Researcher: The target is the bacterial ribonuclease toxin BrnT: MKNPRLSSSINLKSDRLLEIRAKSEGEPRFLLIGMISEKHWSAVVTYREERIRLISVRRSRKKEVDIYES

The starting binder is: DEEEELKVIAERSKSGRLEIDARLSKDEALIFIFEGDKVVVISRRNGKIVKYREYEFKKSLSYEDKIKYASEFVEDEDVIEYLEFALSIIQ

Modelled complex:
Amino acid sequence: MKNPRLSSSINLKSDRLLEIRAKSEGEPRFLLIGMISEKHWSAVVTYREERIRLISVRRSRKKEVDIYES
Amino acid sequence: DEEEELKVIAERSKSGRLEIDARLSKDEALIFIFEGDKVVVISRRNGKIVKYREYEFKKSLSYEDKIKYASEFVEDEDVIEYLEFALSIIQ
Repeated sequence: MKNPRLSSSINLKSDRLLEIRAKSEGEPRFLLIGMISEKHWSAVVTYREERIRLISVRRSRKKEVDIYES
Repeated sequence: DEEEELKVIAERSKSGRLEIDARLSKDEALIFIFEGDKVVVISRRNGKIVKYREYEFKKSLSYEDKIKYASEFVEDEDVIEYLEFALSIIQ
């Protein structure tokens, strides 16, 4: 069986994506929180000279989920 | 930057080239590169390339096309969701 997730009509472009400024001393960093198939994911991202760079991508922590759903 | 080295796992370059490193384990990596109508897939084990595939399409790939293609190399749902989330940010 192929990946059943793809056959479930995932609508990723309309999913809400929450961006908040993360604590950093140097280059600004942002925490992005979103959902993929009812699961919350978090990424740390930097933006520089039209580059988008992800430093981490992981399942969201409880506090991050709470913020996203608030 | 010598004072702080950031470990980049996914990136969109100024030209629009996309690169995603799906780090499967300490010793295994699966890297997807999307640029225009080309896709490169690189599998590494213990620092050594064990698979290299390059494909050229006749059209620009949509978000859904990129995920569909990448999922042919991955069976783990968590890795697929990782790719979906990362790509949704950098595309």

All structures and binding outcomes here are computed, not measured in an assay.

Briefly: what does p.Leu6Phe+p.Tyr82Asn in the binder do to binding?

Modeller: It greatly impairs predicted binding. Phe6 loses Leu6's contact with target Ile55. Asn82 still meets target Trp41 and Val57, adding a hydrogen bond to the latter, but binder Ile9 loses its backbone pairing with target Leu54. That loosened strand may be the cost.

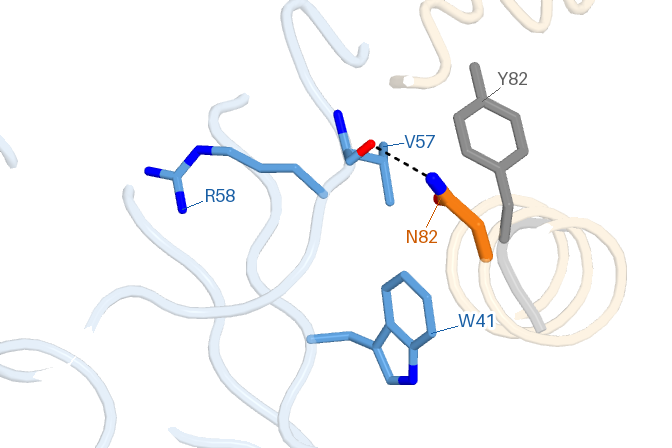
p.Tyr82Asn beside target Trp41, Val57 and Arg58, with the old side chain gray, the new orange and the target blue. Each close-up shows one of several predicted models, with close polar atoms joined by dashes; only those that persist from model to model count as bonds in the text.

Researcher: I'm tempted to drop p.Leu6Glu+p.Glu11Arg. Would I miss a better binder?

Modeller: No, predicted binding falls sharply, with no reliable pose. The parent's Glu11, on its first strand, forms salt bridges with target Arg51 and Arg53, which would plausibly repel arginine. Glu6 also puts charge where leucine met target Ile55.

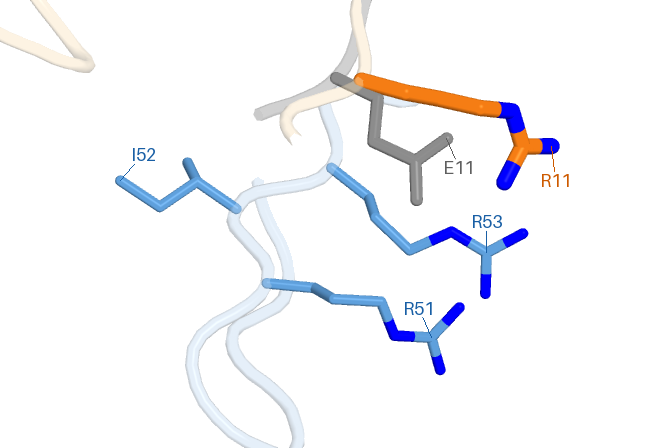
p.Glu11Arg overlaid on the parent's pose, near target Arg51, Ile52 and Arg53.

Researcher: True or false: p.Val8Trp+p.Ala10Leu+p.Lys68Val binds less well than the parent.

Modeller: True, far less well in the prediction, and its placement is uncertain. Binder Val8 lay against target Arg53 and Ala10 paired with target Leu54, so bulkier replacements may crowd the strands apart. Binder Lys68 had no lasting contact.

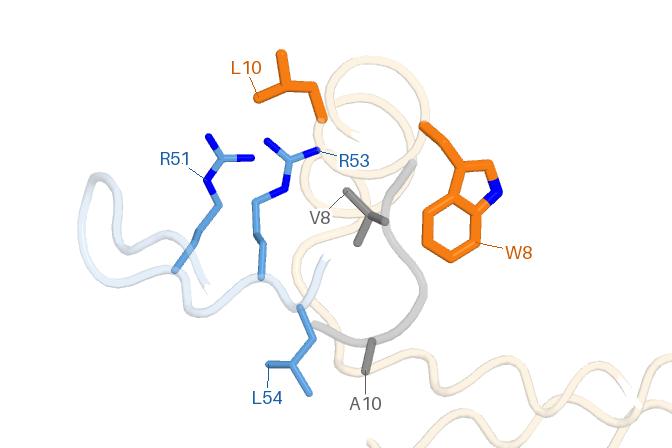
p.Ala10Leu and p.Val8Trp overlaid on the parent's pose, near target Arg51, Arg53 and Leu54.

Researcher: Would p.Ala10Gly+p.Asp78Glu be worth keeping?

Modeller: Yes, predicted binding improves, and this becomes the parent. Gly10 gives up alanine's packing but keeps the backbone hydrogen bond to target Leu54. In the second helix, Glu78 trades a salt bridge with target Lys39 for contact with target Trp41. These contacts don't readily explain the gain.

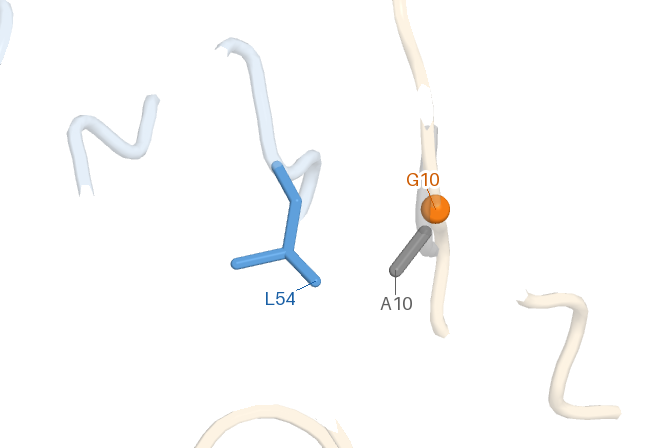
p.Ala10Gly beside target Leu54.

Researcher: Does p.Lys14Arg+p.Val74Leu+p.Ile80Val make the binder less sticky toward the target?

Modeller: Yes, much less, as modelled. Loop residue Arg14 keeps the salt bridge to target Glu49 but leans on target Arg51 instead of Glu50, and binder Leu6 leaves target Ile55. Binder positions 74 and 80 hardly engage the target. So large a loss has no clear explanation here.

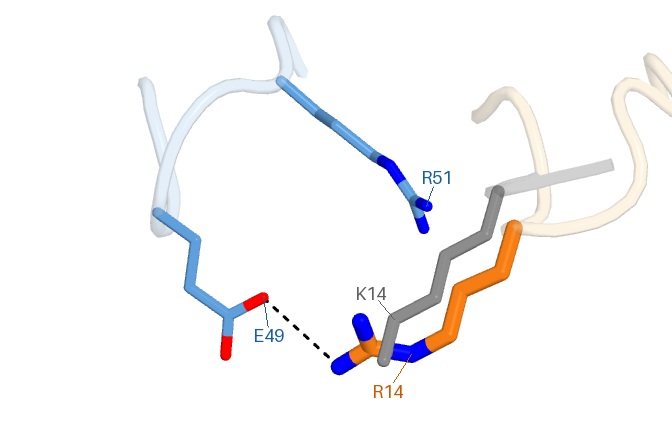
p.Lys14Arg near target Glu49 and Arg51, with the parent overlaid on the new pose.

Researcher: Tell me whether p.Ile9Ser+p.Tyr63Phe binds better or worse.

Modeller: Worse, by prediction. Binder Ile9 lay along target residues 54 to 57, whereas serine only grazes Leu54 and Ile55 and loses the backbone bond. Phe63, in the first helix, loses contact with target Lys13. The pose shifts, and either mutation could be responsible.

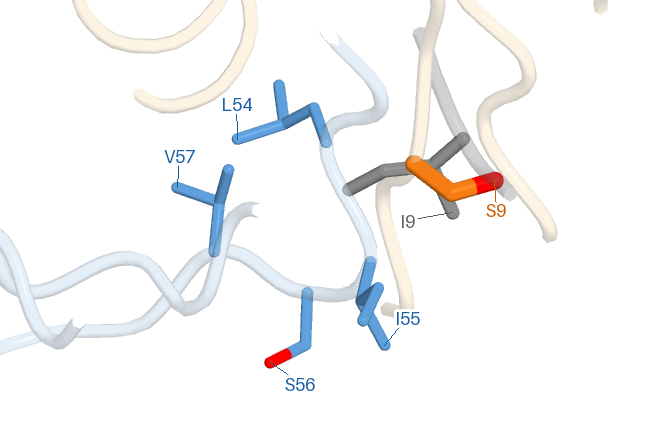
p.Ile9Ser beside target Leu54, Ile55, Ser56 and Val57.

Researcher: Briefly: p.Glu3Arg+p.Lys14Gln+p.Phe85Glu and binding?

Modeller: Predicted binding is badly impaired, with no dependable pose. Binder Phe85 filled a largely hydrophobic patch including target Leu17, Gly34, Ile36, Trp41 and Ala43, where burying a charge is probably costly. Gln14 also cannot form a salt bridge with target Glu49. Binder Glu3 made no stable contact.

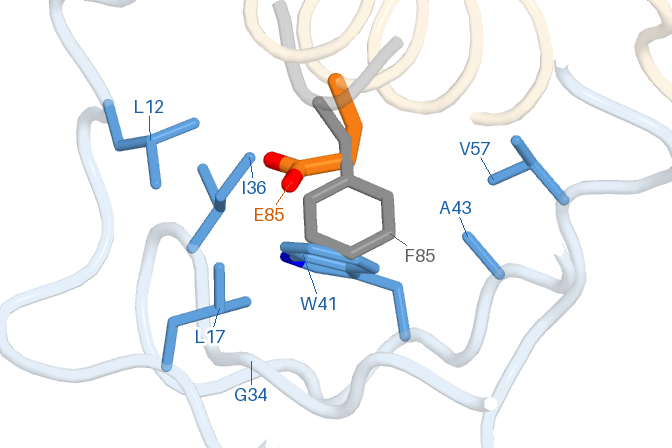
p.Phe85Glu among target Leu17, Gly34, Ile36, Trp41 and Ala43.

Researcher: Would dropping p.Tyr82Glu+p.Ile90Tyr mean missing a better binder?

Modeller: No, expected binding declines. Glu82 still touches target Trp41 and Val57, and Tyr90 adds hydrogen bonds to the backbone of target Ile52 and Leu54. But the pose moves and binder Ile9 loses its pairing with Leu54, so tyrosine may be competing for that strand edge.

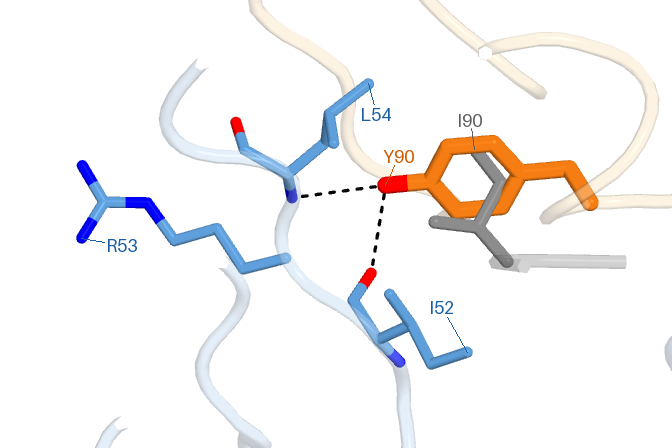
p.Ile90Tyr beside target Ile52, Arg53 and Leu54.

Researcher: True or false: p.Tyr82Trp+p.Phe85Ile+p.Ile89Trp falls short of the parent.

Modeller: True, by a wide predicted margin. Trp82 keeps tyrosine's partners, but Ile85 loses target Leu17, Gly34, Ser42 and Ala43. Trp89 reaches into much of that space, while the pose shifts and binder Glu81 and Glu84 leave target Ile36. A ring further along the helix seems a poor substitute.

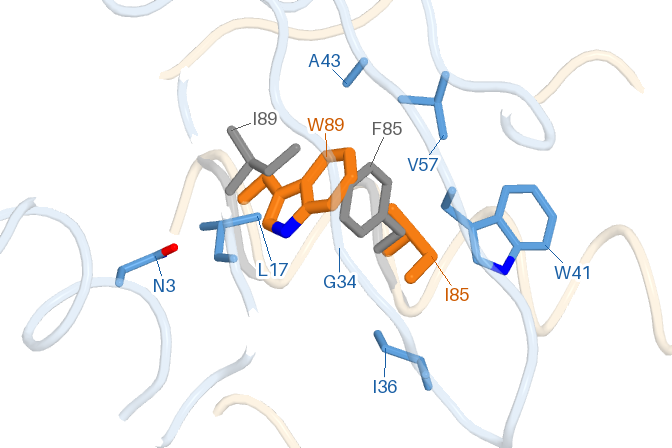
p.Ile89Trp and p.Phe85Ile near target Leu17, Ile36, Trp41 and Ala43.

Researcher: Would p.Ile9Leu+p.Gly10Leu+p.Glu75Trp be worth adopting?

Modeller: No, predicted binding drops steeply and no convincing pose emerges. Binder positions 9 and 10 paired with target Leu54, while 75 had no steady partner. Both mutants with Leu10 fare this way, suggesting limited room there, though neither isolates it.

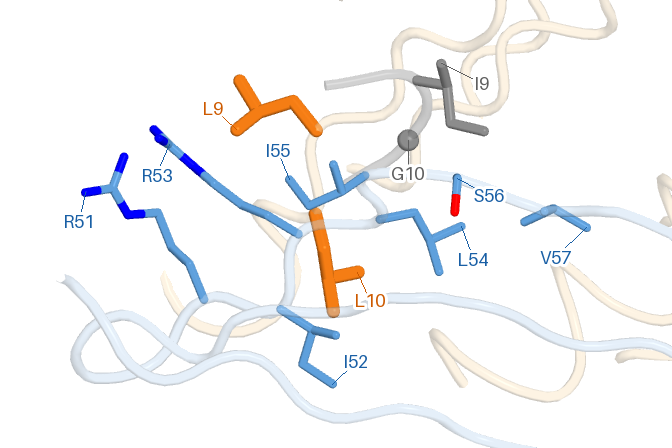
p.Ile9Leu and p.Gly10Leu overlaid on the parent's pose, along target Arg51 to Val57.

Researcher: With p.Ser88Leu+p.Ile89Val+p.Ile90Leu, does the binder become less sticky?

Modeller: No, it is predicted to be stickier, and becomes the parent. Ser88 only brushed target Lys13, whereas Leu88 rests against target Arg16 and Leu17. Val89 keeps target Leu32 and exchanges Leu54 for Leu17, and Leu90 retains target Ile52 and Leu54. The helix end may fit this hydrophobic surface better, although binder Leu6 and Val8 lose contacts.

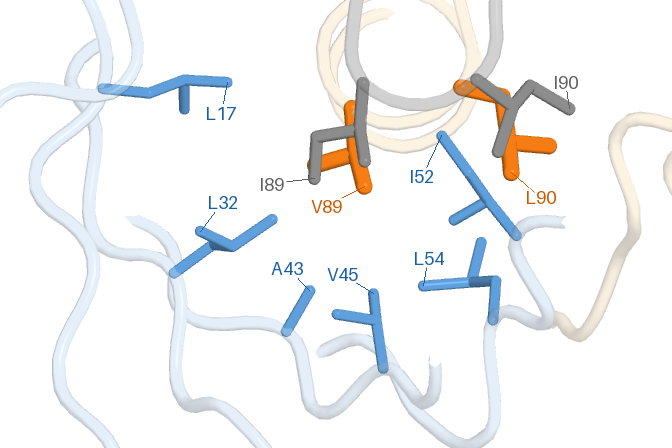
p.Ile89Val and p.Ile90Leu near target Leu17, Leu32, Ile52 and Leu54.

Researcher: Does p.Glu11Tyr+p.Arg12Leu+p.Phe85His leave binding better or worse?

Modeller: Far worse in the model, with no settled pose. Binder Glu11 lay against target Arg53, and Arg12 paired with and leaned on target Ile52. Histidine keeps a ring at 85, but is probably too small and polar for the patch around target Trp41.

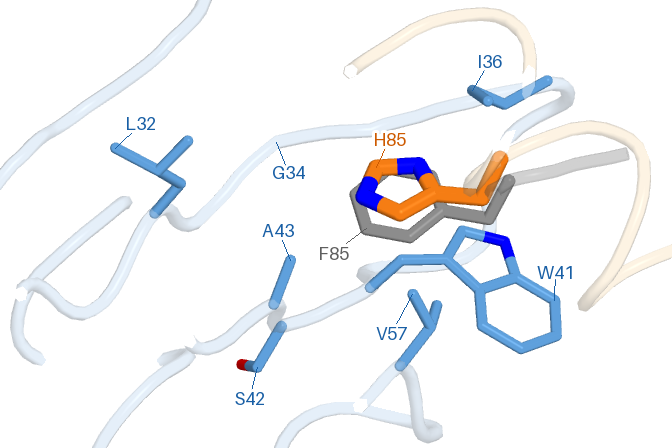
p.Phe85His near target Gly34, Ile36, Trp41, Ala43 and Val57.

Researcher: Briefly: p.Glu11Asp+p.Phe85Leu and binding?

Modeller: Severely impaired, the prediction says. Asp11 trades contact with target Arg53 for a salt bridge to Arg51. Leu85 keeps target Ile36, Trp41 and Val57 but no longer reaches Leu17, Gly34, Ser42 or Ala43. Hydrophobicity without the ring's reach appears insufficient.

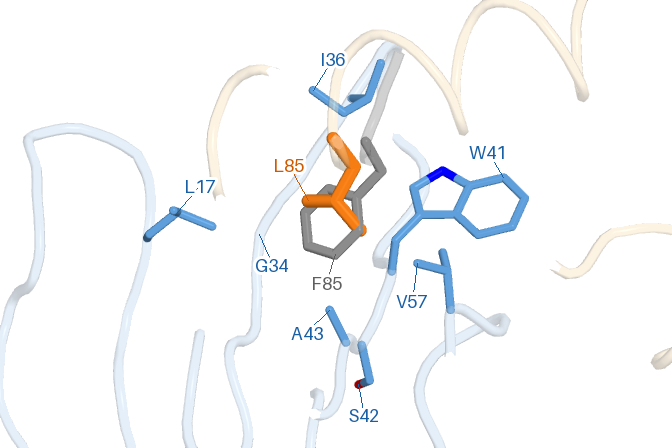
p.Phe85Leu among target Leu17, Gly34, Ile36, Trp41, Ala43 and Val57.

Researcher: If I drop p.Val8Ile+p.Ile9Ser, do I miss a better binder?

Modeller: No, predicted binding is about the same. Ile8 settles against target Val57, which valine only skimmed, and Ser9 loosens contact with target Ile55. In this parent Ile9 already lacks the backbone bond to target Leu54, so there may be less to lose than before.

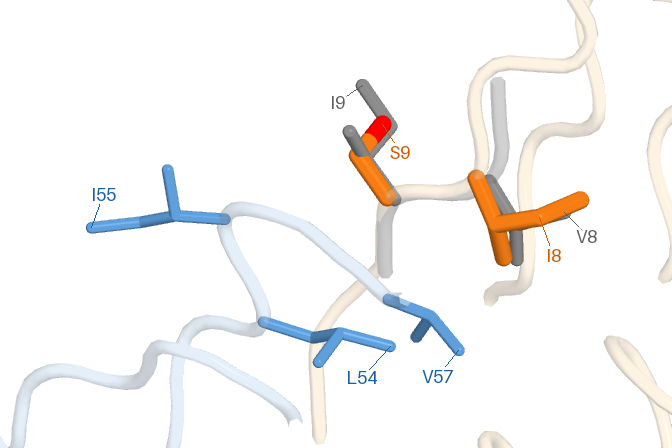
p.Val8Ile and p.Ile9Ser beside target Leu54, Ile55 and Val57.

Researcher: True or false: p.Ile9Gly+p.Glu84Lys+p.Leu88Ala binds less well than the parent.

Modeller: False, it is expected to bind about as well. Gly9 gives up target Ile55, while binder Val8 gains target Val57. Lys84 touches target Ile36 as glutamate did. Ala88 loses most contact with target Arg16 and Leu17, which argues against crediting Leu88 alone for the earlier gain.

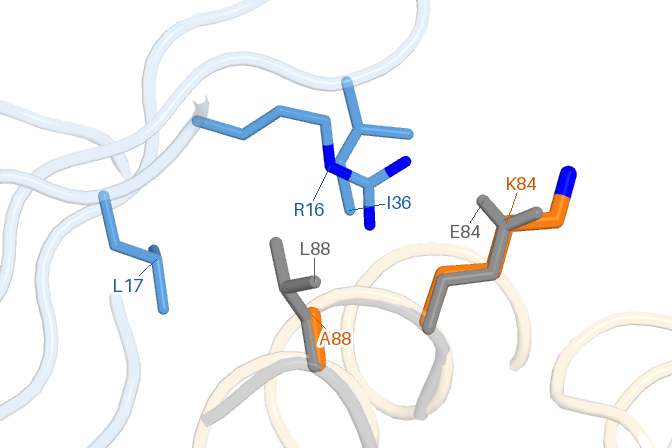
p.Leu88Ala and p.Glu84Lys near target Arg16, Leu17 and Ile36.

Researcher: Is p.Val8Ile+p.Glu28Arg worth keeping?

Modeller: Not especially, as computed binding barely changes, so the parent stays. Ile8 again firms up contact with target Val57, to no evident benefit. Binder position 28, on the third strand, has no lasting target contact with either charge.

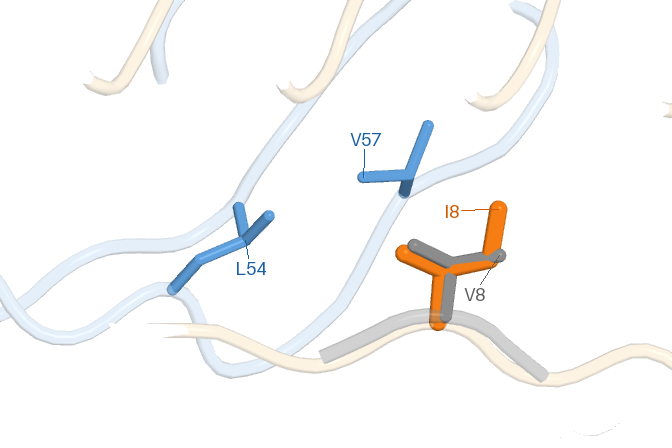
p.Val8Ile beside target Leu54 and Val57.

Researcher: Does p.Glu84Ala+p.Leu88Glu+p.Val89Glu make the binder less sticky?

Modeller: Yes, far less in the prediction, and it finds no reliable placement. Binder Leu88 and Val89 covered target Leu17, with Val89 also on Leu32, and glutamates probably suit those hydrocarbon side chains poorly. Ala84 also shortens the side chain that met target Ile36.

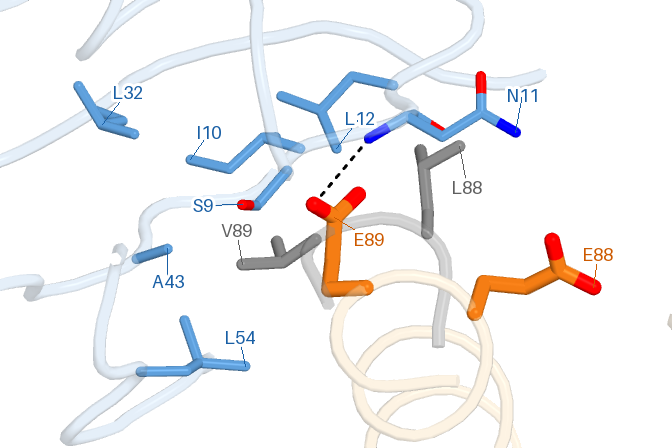
p.Val89Glu and p.Leu88Glu near target Leu12, Leu32, Ala43 and Leu54.

Researcher: Is binding better or worse with p.Glu11Ile+p.Glu81Tyr+p.Phe85Val?

Modeller: Much worse, as predicted. Ile11 moves from target Arg53 to Leu54, Tyr81 replaces the salt bridge to target Lys39 with hydrogen bonds to the target's backbone, and Val85 keeps only target Trp41 and Val57. The pose shifts, and binder Gly10 and Arg12 lose their strand pairing, so both helix and strand seem unseated.

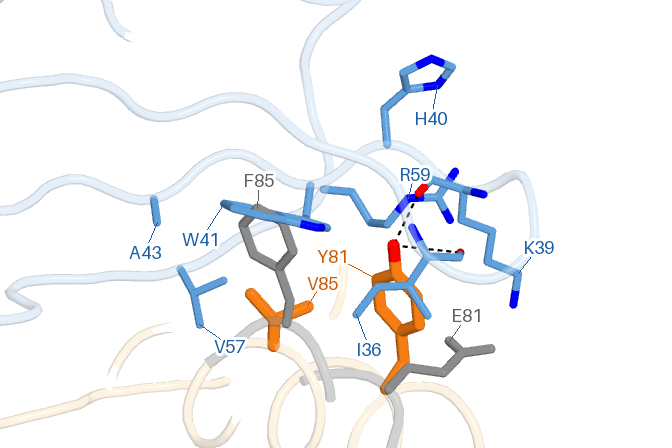
p.Phe85Val and p.Glu81Tyr near target Ile36, Lys39, Trp41 and Val57.

Researcher: Which design comes out best overall?

Modeller: The one carrying p.Ala10Gly+p.Asp78Glu+p.Ser88Leu+p.Ile89Val+p.Ile90Leu, predicted to bind better than the start: DEEEELKVIGERSKSGRLEIDARLSKDEALIFIFEGDKVVVISRRNGKIVKYREYEFKKSLSYEDKIKYASEFVEDEEVIEYLEFALLVLQ

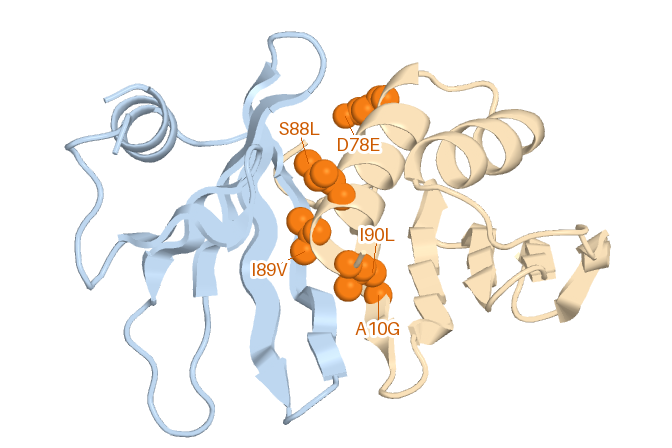
The final complex, with the target pale blue, the binder pale orange and the changed side chains as orange spheres.

Researcher: What does this target want from a binder?

Modeller: The predictions favor a paired strand and a helix with a hydrophobic face, though mutations always came in groups, so individual roles are inferred.

On the strand, binder Gly10 and Arg12 make backbone hydrogen bonds with target Leu54 and Ile52. Keep position 10 small and Glu11 beside the target's arginines. Position 9 tolerates small residues in the final design.

On the helix, keep Phe85 in the patch around target Ile36, Trp41 and Ala43, since every mutant replacing it scores far worse in predicted binding. Binder Tyr82 lies against target Trp41 and Val57, and Glu81 pairs with target Lys39. Binder positions 88 to 90 favor modest aliphatic side chains facing target Leu17, Leu32, Ile52 and Leu54. Avoid charges on this hydrophobic face, large rings at 89 or 90, and new hydrogen bonds that come at the expense of strand pairing.